Bacteria build the protein bL21 into the large subunit of their ribosomes, and here it is the target of a nanobody, a small single-domain antibody. Both sequences are numbered straight through from the first residue shown, so antibody numbering schemes do not apply.

Target, bL21: MSYAIVQISGKQYKVSEGDKITVARLEAEEGETVKITDVLLASNGTDVKIGEPLVAGAEVSIRITEHNRAPKIRVAKFKSKSKYRKVNGHKQLQTLVEVIKIKA

Binder, starting design: QVQLAETGGGLVQPGGARTLSCAASESSIKFILMGWYRQAPGKPRELVAEINSYGRTKYGDSLKGRFTISRDNAANTVNLQMNNLAPEDTALYYCNAEEGKPHYYIEYWGQGTQVTVSS

Backbone model:
């Protein structure tokens, strides 16, 4: 029922408690909890707080579950070119997280 | 990887005193906040005390001024002096610390130390 919209590394995510999502790489280690304070909007199911630009006092707790998802190997039509994709590894810098708590 | 290690728990008589101590494994990290939480069986975890890097403190509502938090920033330790202990203070006490980053902070927890107040 409750959800928030948060900003992480310039990208926005709609999150609810229990969600498992992939975000831009965070500096915390696996198993550690990160508290995101860049909350743009928060809802408890009946009331919505809209940030101007941030909702004061709001935070979202997430747990780091994994860094750097293994690349999905395309079966593929681009086999000879796939080795250069690692040079542009920005898309490989990702963190899988679980949303633990939304405080608004 | 940062680890928080609590010490000072154990069995104590009513009216007694205890000092809990918590040390962080990384002395070079500057924590913006350190503190103590507790959880009695069947109850939610609650704030006992927290202290920021400038020494500002906050205490849980139910403590009636019996507890004092302090920290040593150079050693990255936080202590909780508990006085006039009563059976309702029986709980698992957890050390907590927060490390600041530009747009978020990282929260660390210890494994907890048991304080048991018996007659």
């Amino acid at each position: 029922m409750s959800y928030a919209i948060v900003q992480i590394s310039g990208k926005q995510y709609k999150v609810s408690e229990g969600d498992k999502i992939t975000v831009a790489r965070l500096e915390a280690e696996e198993g550690e909890t990160v508290k995101i304070t860049d909350v743009l909007l928060a809802s408890n199911g009946t009331d919505v707080k809209i940030g101007e630009p941030l909702v004061a006092g709001a935070e979202v707790s997430i747990r780091i579950t994994e860094h750097n998802r293994a690349p999905k190997i395309r079966v593929a039509k681009f086999k000879s070119k796939s080795k250069y994709r690692k040079v542009n590894g920005h898309k490989q810098l990702q963190t899988l997280v679980e949303v633990i708590k939304i405080k608004a | 990887q940062v680890q928080l290690a609590e010490t000072g728990g154990g069995l104590v008589q009513p009216g007694g005193a205890r000092t809990l101590s918590c040390a962080a494994s990384e002395s070079s990290i500057k924590f913006i906040l350190m503190g103590w939480y507790r959880q009695a069986p069947g109850k939610p975890r609650e704030l006992v005390a927290e202290i920021n890097s400038y020494g500002r403190t906050k205490y849980g509502d139910s403590l009636k001024g019996r507890f004092t938090i302090s920290r040593d920033n150079a050693a990255n330790t936080v202590n909780l002096q508990m006085n006039n202990l009563a059976p309702e203070d029986t709980a698992l006490y957890y050390c907590n610390a927060e490390e600041g980053k530009p747009h978020y902070y990282i929260e660390y927890w210890g494994q907890g130390t048991q304080v048991t107040v018996s007659s």

All structures here are computed, and so are all effects: each one rests on how a structure prediction model rates the interface, and nothing is measured at the bench.

In the starting model, the nanobody reaches the target almost entirely through CDR3, its longest and most variable loop. This loop lies along a target strand, E32 to I36, and touches the neighboring loops at L26 to E29 and at T37 and D38. The patch is mixed. L26, V34 and I36 offer a greasy surface, K35 is positive, and E27, E32 and D38 are negative. The binder's Y104 covers the greasy part, while its E98 and E107 both form salt bridges with K35. K101 pairs with target E27, and H103 hydrogen-bonds to D38. The backbones of Y105 and E107 hydrogen-bond to the backbones of K35 and T33, so the loop runs beside the strand partly through main-chain contacts. I106 and Y108 pack near E32, with I106 also against A28. Outside CDR3, only Q1 makes contact, against E29.

Mutant 1: I106F

Tagged I106F, the binder is now predicted to bind the target less readily, so the starting design remains the running best. I106 is a medium-sized greasy side chain in CDR3, packed on target residues A28 and E32. Phenylalanine is also greasy but larger and flat, and the model no longer places it with confidence. Perhaps the space beside A28 does not easily take the extra bulk.

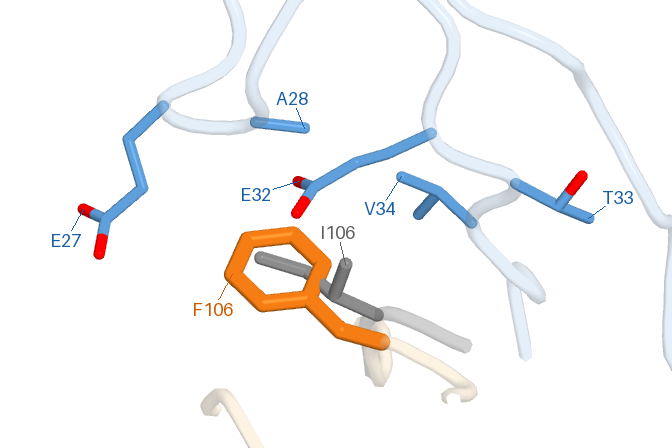
Close-up of I106F, with the old side chain gray, the new one orange, and target residues E27, A28, E32, T33 and V34 blue. These views use one predicted model apiece and draw its polar contacts as dashes; only those that persist from model to model count as bonds in the text.

Mutant 2: E107A

The predicted binding outcome for E107A, with the running best as the point of comparison, is a loss, and the change is dropped. E107 packs on target T33 and K35, forms a salt bridge with K35, and pairs with T33 through its backbone. Alanine keeps a backbone but has no charge to offer K35, which probably contributes to the loss. The model gives no reliable position for A107.

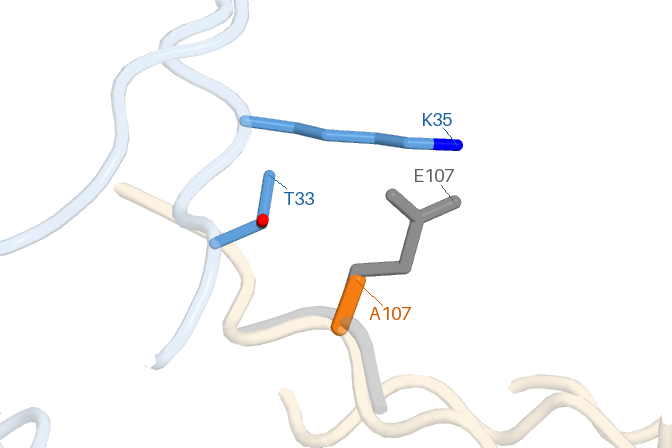
Close-up of E107A beside target residues T33 and K35.

Mutant 3: H103N

With H103N applied, binding to the target is presumably reduced, and the running best stays as it is. H103 hydrogen-bonds to target D38 at the edge of the patch. Asparagine is polar too, but it is smaller and lacks the ring, so it may not replace that contact well. Its modelled placement is too uncertain to show whether any bond survives.

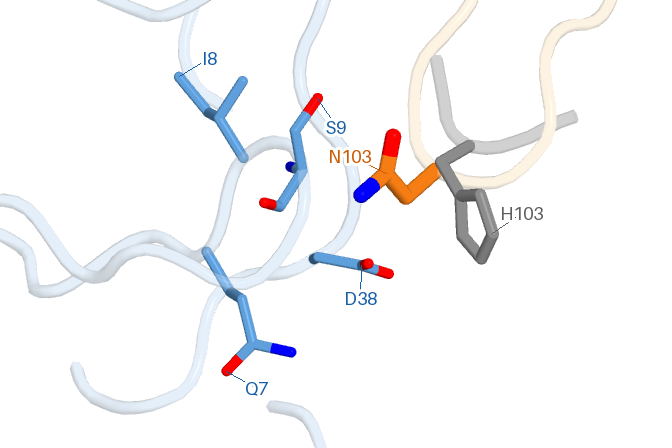
Close-up of H103N with target residues Q7, I8, S9 and D38.

Mutant 4: Y104M/E107Q

Binding is evaluated for Y104M/E107Q, a pair that is predicted to hurt it; neither change is kept. Y104 packs on target L26, V34 and I36, and its side chain hydrogen-bonds to the backbone of E27. Methionine is greasy but has no ring or hydroxyl. At 107, glutamine is close in size to glutamate but uncharged, so it cannot keep the salt bridge with K35. Either change could be responsible, and the uncertain model does not separate them.

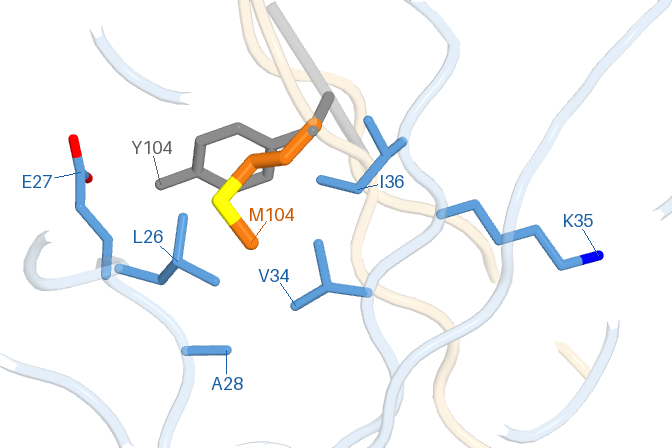
Close-up of Y104M, laid onto the earlier design's pose, with target residues L26, E27, A28, V34, K35 and I36.

Mutant 5: Y104R

Binding after Y104R is predicted to be weaker, and Y104 stays in the running best. The tyrosine sits over the greasy L26, V34 and I36. Arginine is long enough to reach across them, but it brings a positive charge to a surface that offers it little, which is a likely reason for the loss. No dependable new contacts can be read from the model.

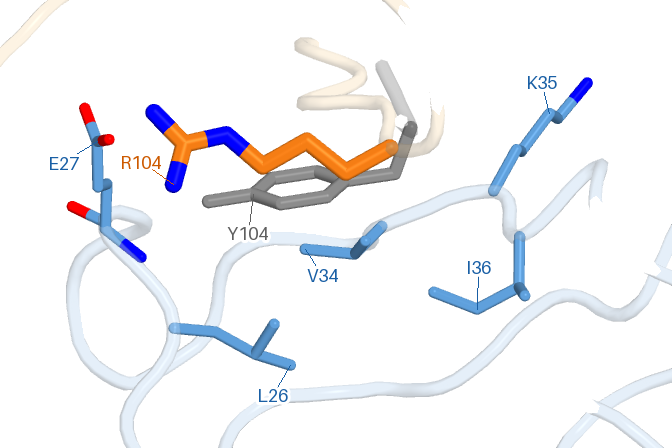
Close-up of Y104R, laid onto the earlier design's pose, with target residues L26, E27, V34, K35 and I36.

Mutant 6: R56T/Y108F

R56T/Y108F on the target: a probable improvement, by prediction, and the pair becomes the running best. R56, in CDR2, has no steady contact with the target, and neither does T56. F108 packs on target E32 much as Y108 did, without the hydroxyl. Elsewhere, Y105 loses a hydrogen bond to E59 and E107 no longer packs on T33. The contacts therefore do not explain the gain, and the two changes cannot be credited separately.

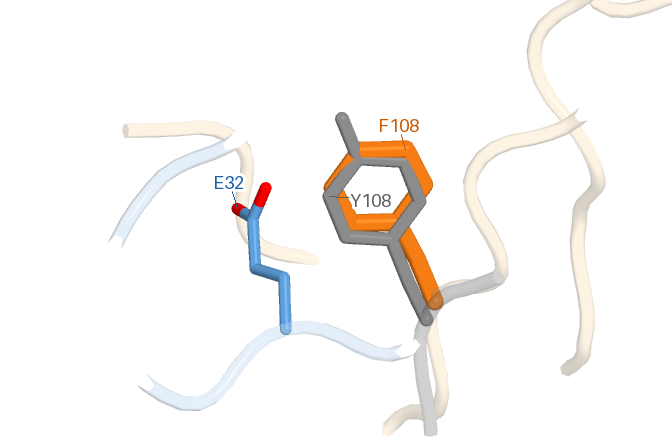
Close-up of Y108F beside target residue E32.

Mutant 7: Y105L/I106W

Tagged Y105L/I106W, the binder is now predicted to bind the target far less readily, and the running best is unchanged. Y105 packs on target K35 and T37 and pairs with K35 through its backbone; its neighbor I106 packs on A28 and E32. Tryptophan is much larger than isoleucine, so crowding at 106 is a plausible cause, but the two changes come together and neither new side chain is placed confidently.

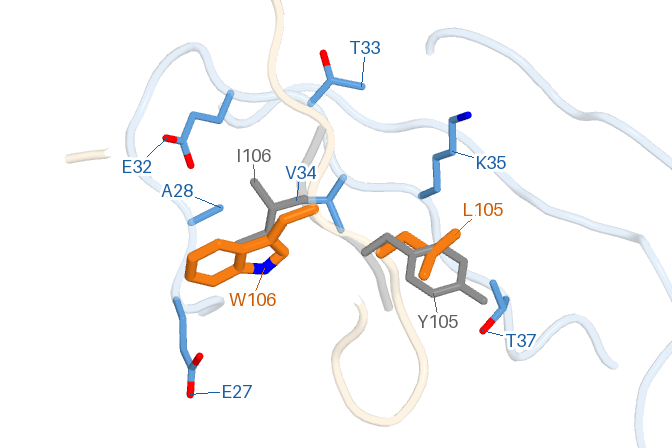
Close-up of Y105L and I106W with target residues E27, A28, E32, T33, V34, K35 and T37.

Mutant 8: E98D/Y104Q

The predicted binding outcome for E98D/Y104Q, with the running best as the point of comparison, is a large loss, and both changes are set aside. E98 forms a salt bridge with target K35; aspartate has the same charge on a shorter side chain. Glutamine at 104 gives up the aromatic ring that covers L26, V34 and I36, which may well matter. This mutant alone cannot divide the blame, and its contacts are not resolved.

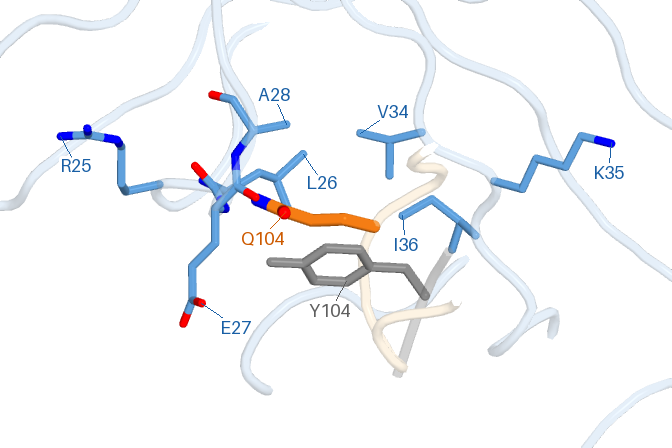
Close-up of Y104Q, laid onto the earlier design's pose, with target residues R25, L26, E27, A28, V34, K35 and I36.

Mutant 9: Y105F

With Y105F applied, binding to the target is presumably reduced, and Y105 is retained. The change removes only a hydroxyl and leaves the ring that packs on target K35 and T37. In the running best, no contact listed for Y105 clearly depends on that hydroxyl, so the contacts do not explain the loss. The uncertain pose of F105 does not help.

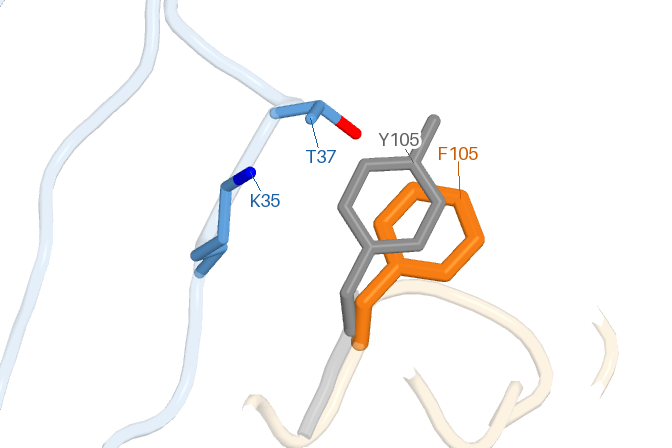
Close-up of Y105F beside target residues K35 and T37.

Mutant 10: Y105P/I106Q

Binding is evaluated for Y105P/I106Q, which is predicted to hurt it badly, so the running best carries on without either change. Residue 105 pairs with target K35 through its backbone, and proline, which has no backbone NH, is generally a poor fit for such pairing. Glutamine also puts a polar group where I106 packs on A28 and E32. Either could contribute, and the model settles on no clear arrangement.

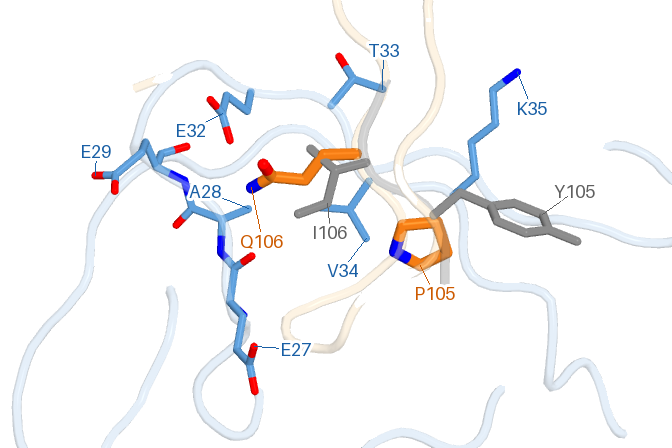
Close-up of Y105P and I106Q, laid onto the earlier design's pose, with target residues E27, A28, E29, E32, T33, V34 and K35.

Mutant 11: I106N/F108D

Binding after I106N/F108D is predicted to be much weaker, and both changes are discarded. Asparagine replaces a greasy side chain with a smaller polar one beside target A28. Aspartate puts a negative charge where F108 packs on E32, itself negative, so repulsion is a reasonable suspicion. The shares of the two changes remain unknown, and the new contacts cannot be trusted.

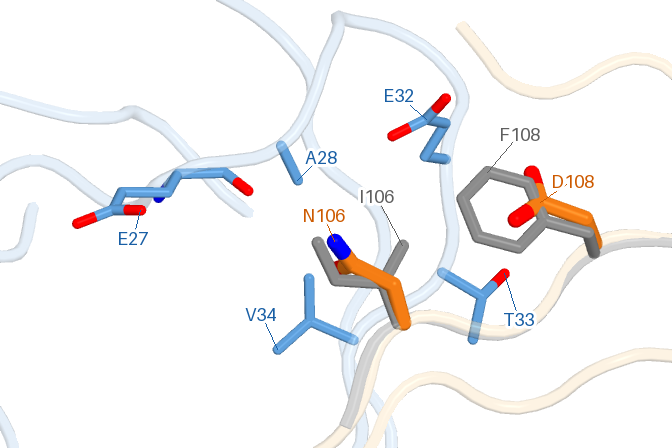
Close-up of I106N and F108D, laid onto the earlier design's pose, with target residues E27, A28, E32, T33 and V34.

Mutant 12: Y104K

Y104K on the target: a probable impairment, and a large one by prediction. The running best keeps Y104. Lysine is flexible and positively charged, with no ring to lay against target L26, V34 and I36, and this probably costs the binder its greasy contact. The model offers no confident alternative.

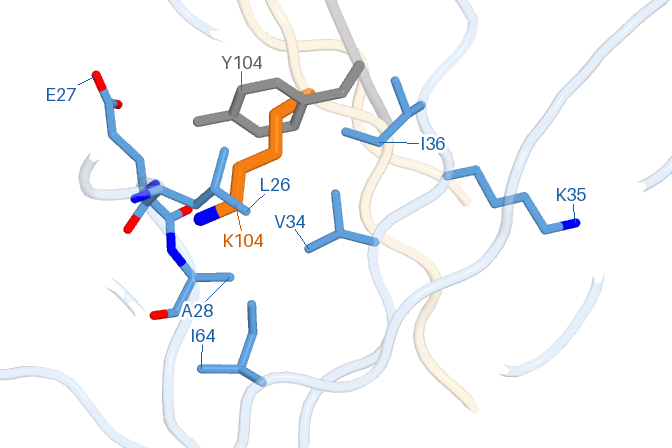
Close-up of Y104K, laid onto the earlier design's pose, with target residues L26, E27, A28, V34, K35, I36 and I64.

Mutant 13: E98D

Tagged E98D, the binder is now predicted to bind the target more readily, and D98 joins the running best. Both the old and new side chains form a salt bridge with target K35. The shorter acid may suit the spacing better, but the contacts alone do not show why it should win.

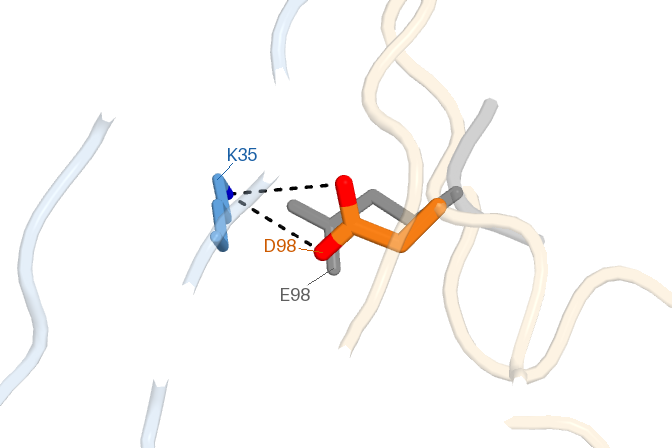
Close-up of E98D beside target residue K35.

Mutant 14: F108K

The predicted binding outcome for F108K, with the running best as the point of comparison, is a gain, so K108 is carried forward. F108 packs on target E32 but cannot answer its charge. K108 still packs there and adds a salt bridge, and this pairing of opposite charges is the likely source of the gain.

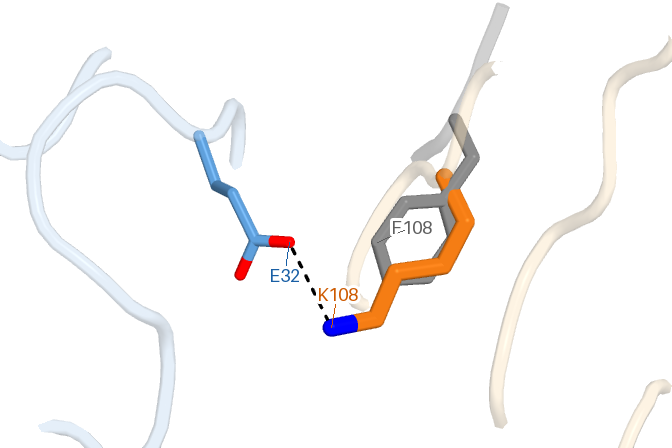
Close-up of F108K beside target residue E32.

Mutant 15: Y104Q

With Y104Q applied, binding to the target is presumably much reduced, and Y104 stays. Glutamine now stands alone as the change, so this loss belongs to it. It can still hydrogen-bond, but it has no aromatic ring for L26, V34 and I36, which suggests that polarity alone cannot replace tyrosine. Its own contacts are not confidently modelled.

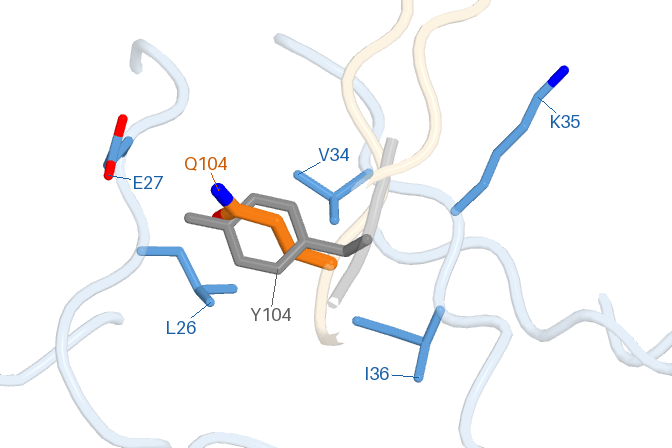
Close-up of Y104Q, laid onto the earlier design's pose, with target residues L26, E27, V34, K35 and I36.

Mutant 16: Y105L/K108Y

Binding is evaluated for Y105L/K108Y, which is predicted to hurt it, and the running best keeps Y105 and K108. L105 retains the backbone pairing with target K35 and packs on it, but loses T37. Y108 still packs on E32 without the salt bridge. That lost charge pairing may explain the result, though the two changes are not tested apart here.

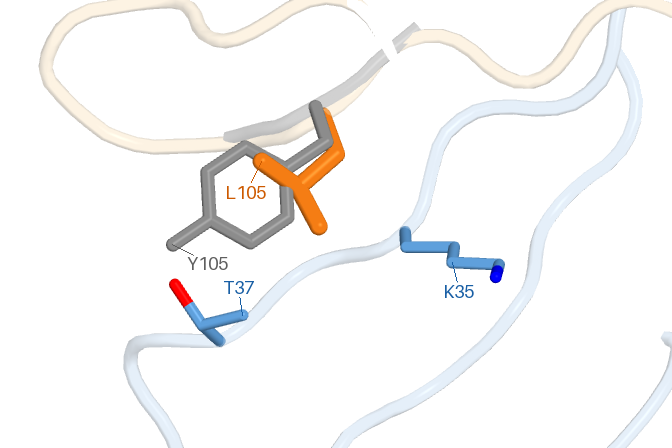
Close-up of Y105L beside target residues K35 and T37.

Mutant 17: K30N/Y105L

Binding after K30N/Y105L is predicted to be stronger, and both changes enter the running best. Position 30, in CDR1, has no steady target contact before or after. L105 again keeps its backbone pairing and packing with K35 while giving up T37. No contact is gained at either position, so the improvement is unexplained and belongs to the pair.

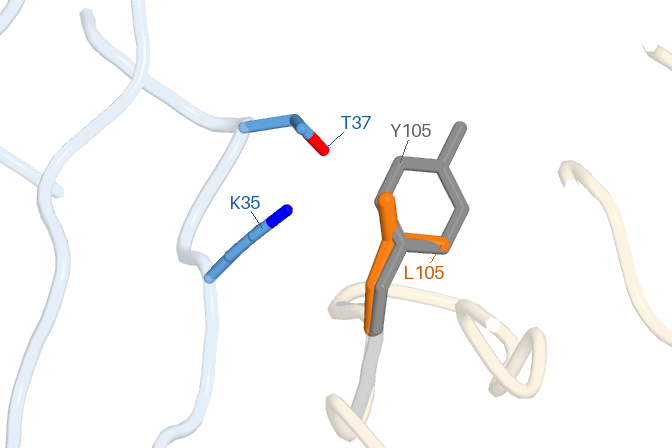
Close-up of Y105L, from the mutant that also carries K30N, beside target residues K35 and T37.

What this target wants

The last running best is the best design overall. It differs from the start by K30N, R56T, E98D, Y105L and Y108K, and is predicted to bind far better.

Final design: QVQLAETGGGLVQPGGARTLSCAASESSINFILMGWYRQAPGKPRELVAEINSYGTTKYGDSLKGRFTISRDNAANTVNLQMNNLAPEDTALYYCNADEGKPHYLIEKWGQGTQVTVSS

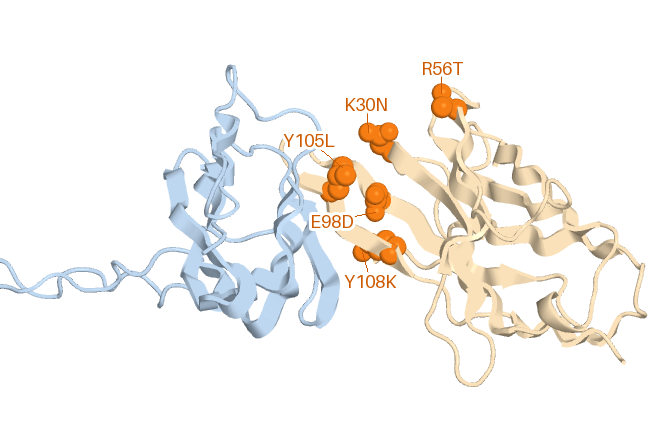
The whole final complex, with the target pale blue, the binder pale orange, and the side chains that differ from the start shown as orange spheres.

The predictions favor a CDR3 that lies along the E32 to I36 strand and matches each part of the patch in kind. Position 104 is the clearest case. It wants tyrosine, whose ring covers L26, V34 and I36 and whose side chain hydrogen-bonds to the backbone of E27; arginine, lysine and glutamine each lose on their own, and methionine loses alongside E107Q.

Around K35, the binder needs negative charge. Aspartate is favored over glutamate at 98, and glutamate should stay at 107, where alanine loses. Near E32, position 108 favors lysine over phenylalanine, and aspartate is best avoided, although it was tried only together with I106N.

Position 106 seems to want a medium-sized greasy residue. Phenylalanine loses alone, while tryptophan, glutamine and asparagine lose only in company, so the case against those three is weaker. H103 is worth keeping for D38, at least over asparagine. K101 keeps its salt bridge with E27 throughout the design's course but is never varied.

Position 105 calls for the most caution. Its backbone pairing with K35 persists in the final design, and proline is a risky choice there. Leucine is favored alongside K30N but loses alongside I106W or K108Y, and it is never tried alone. K30N and R56T likewise arrive with partners and touch nothing steadily, so their own value remains open.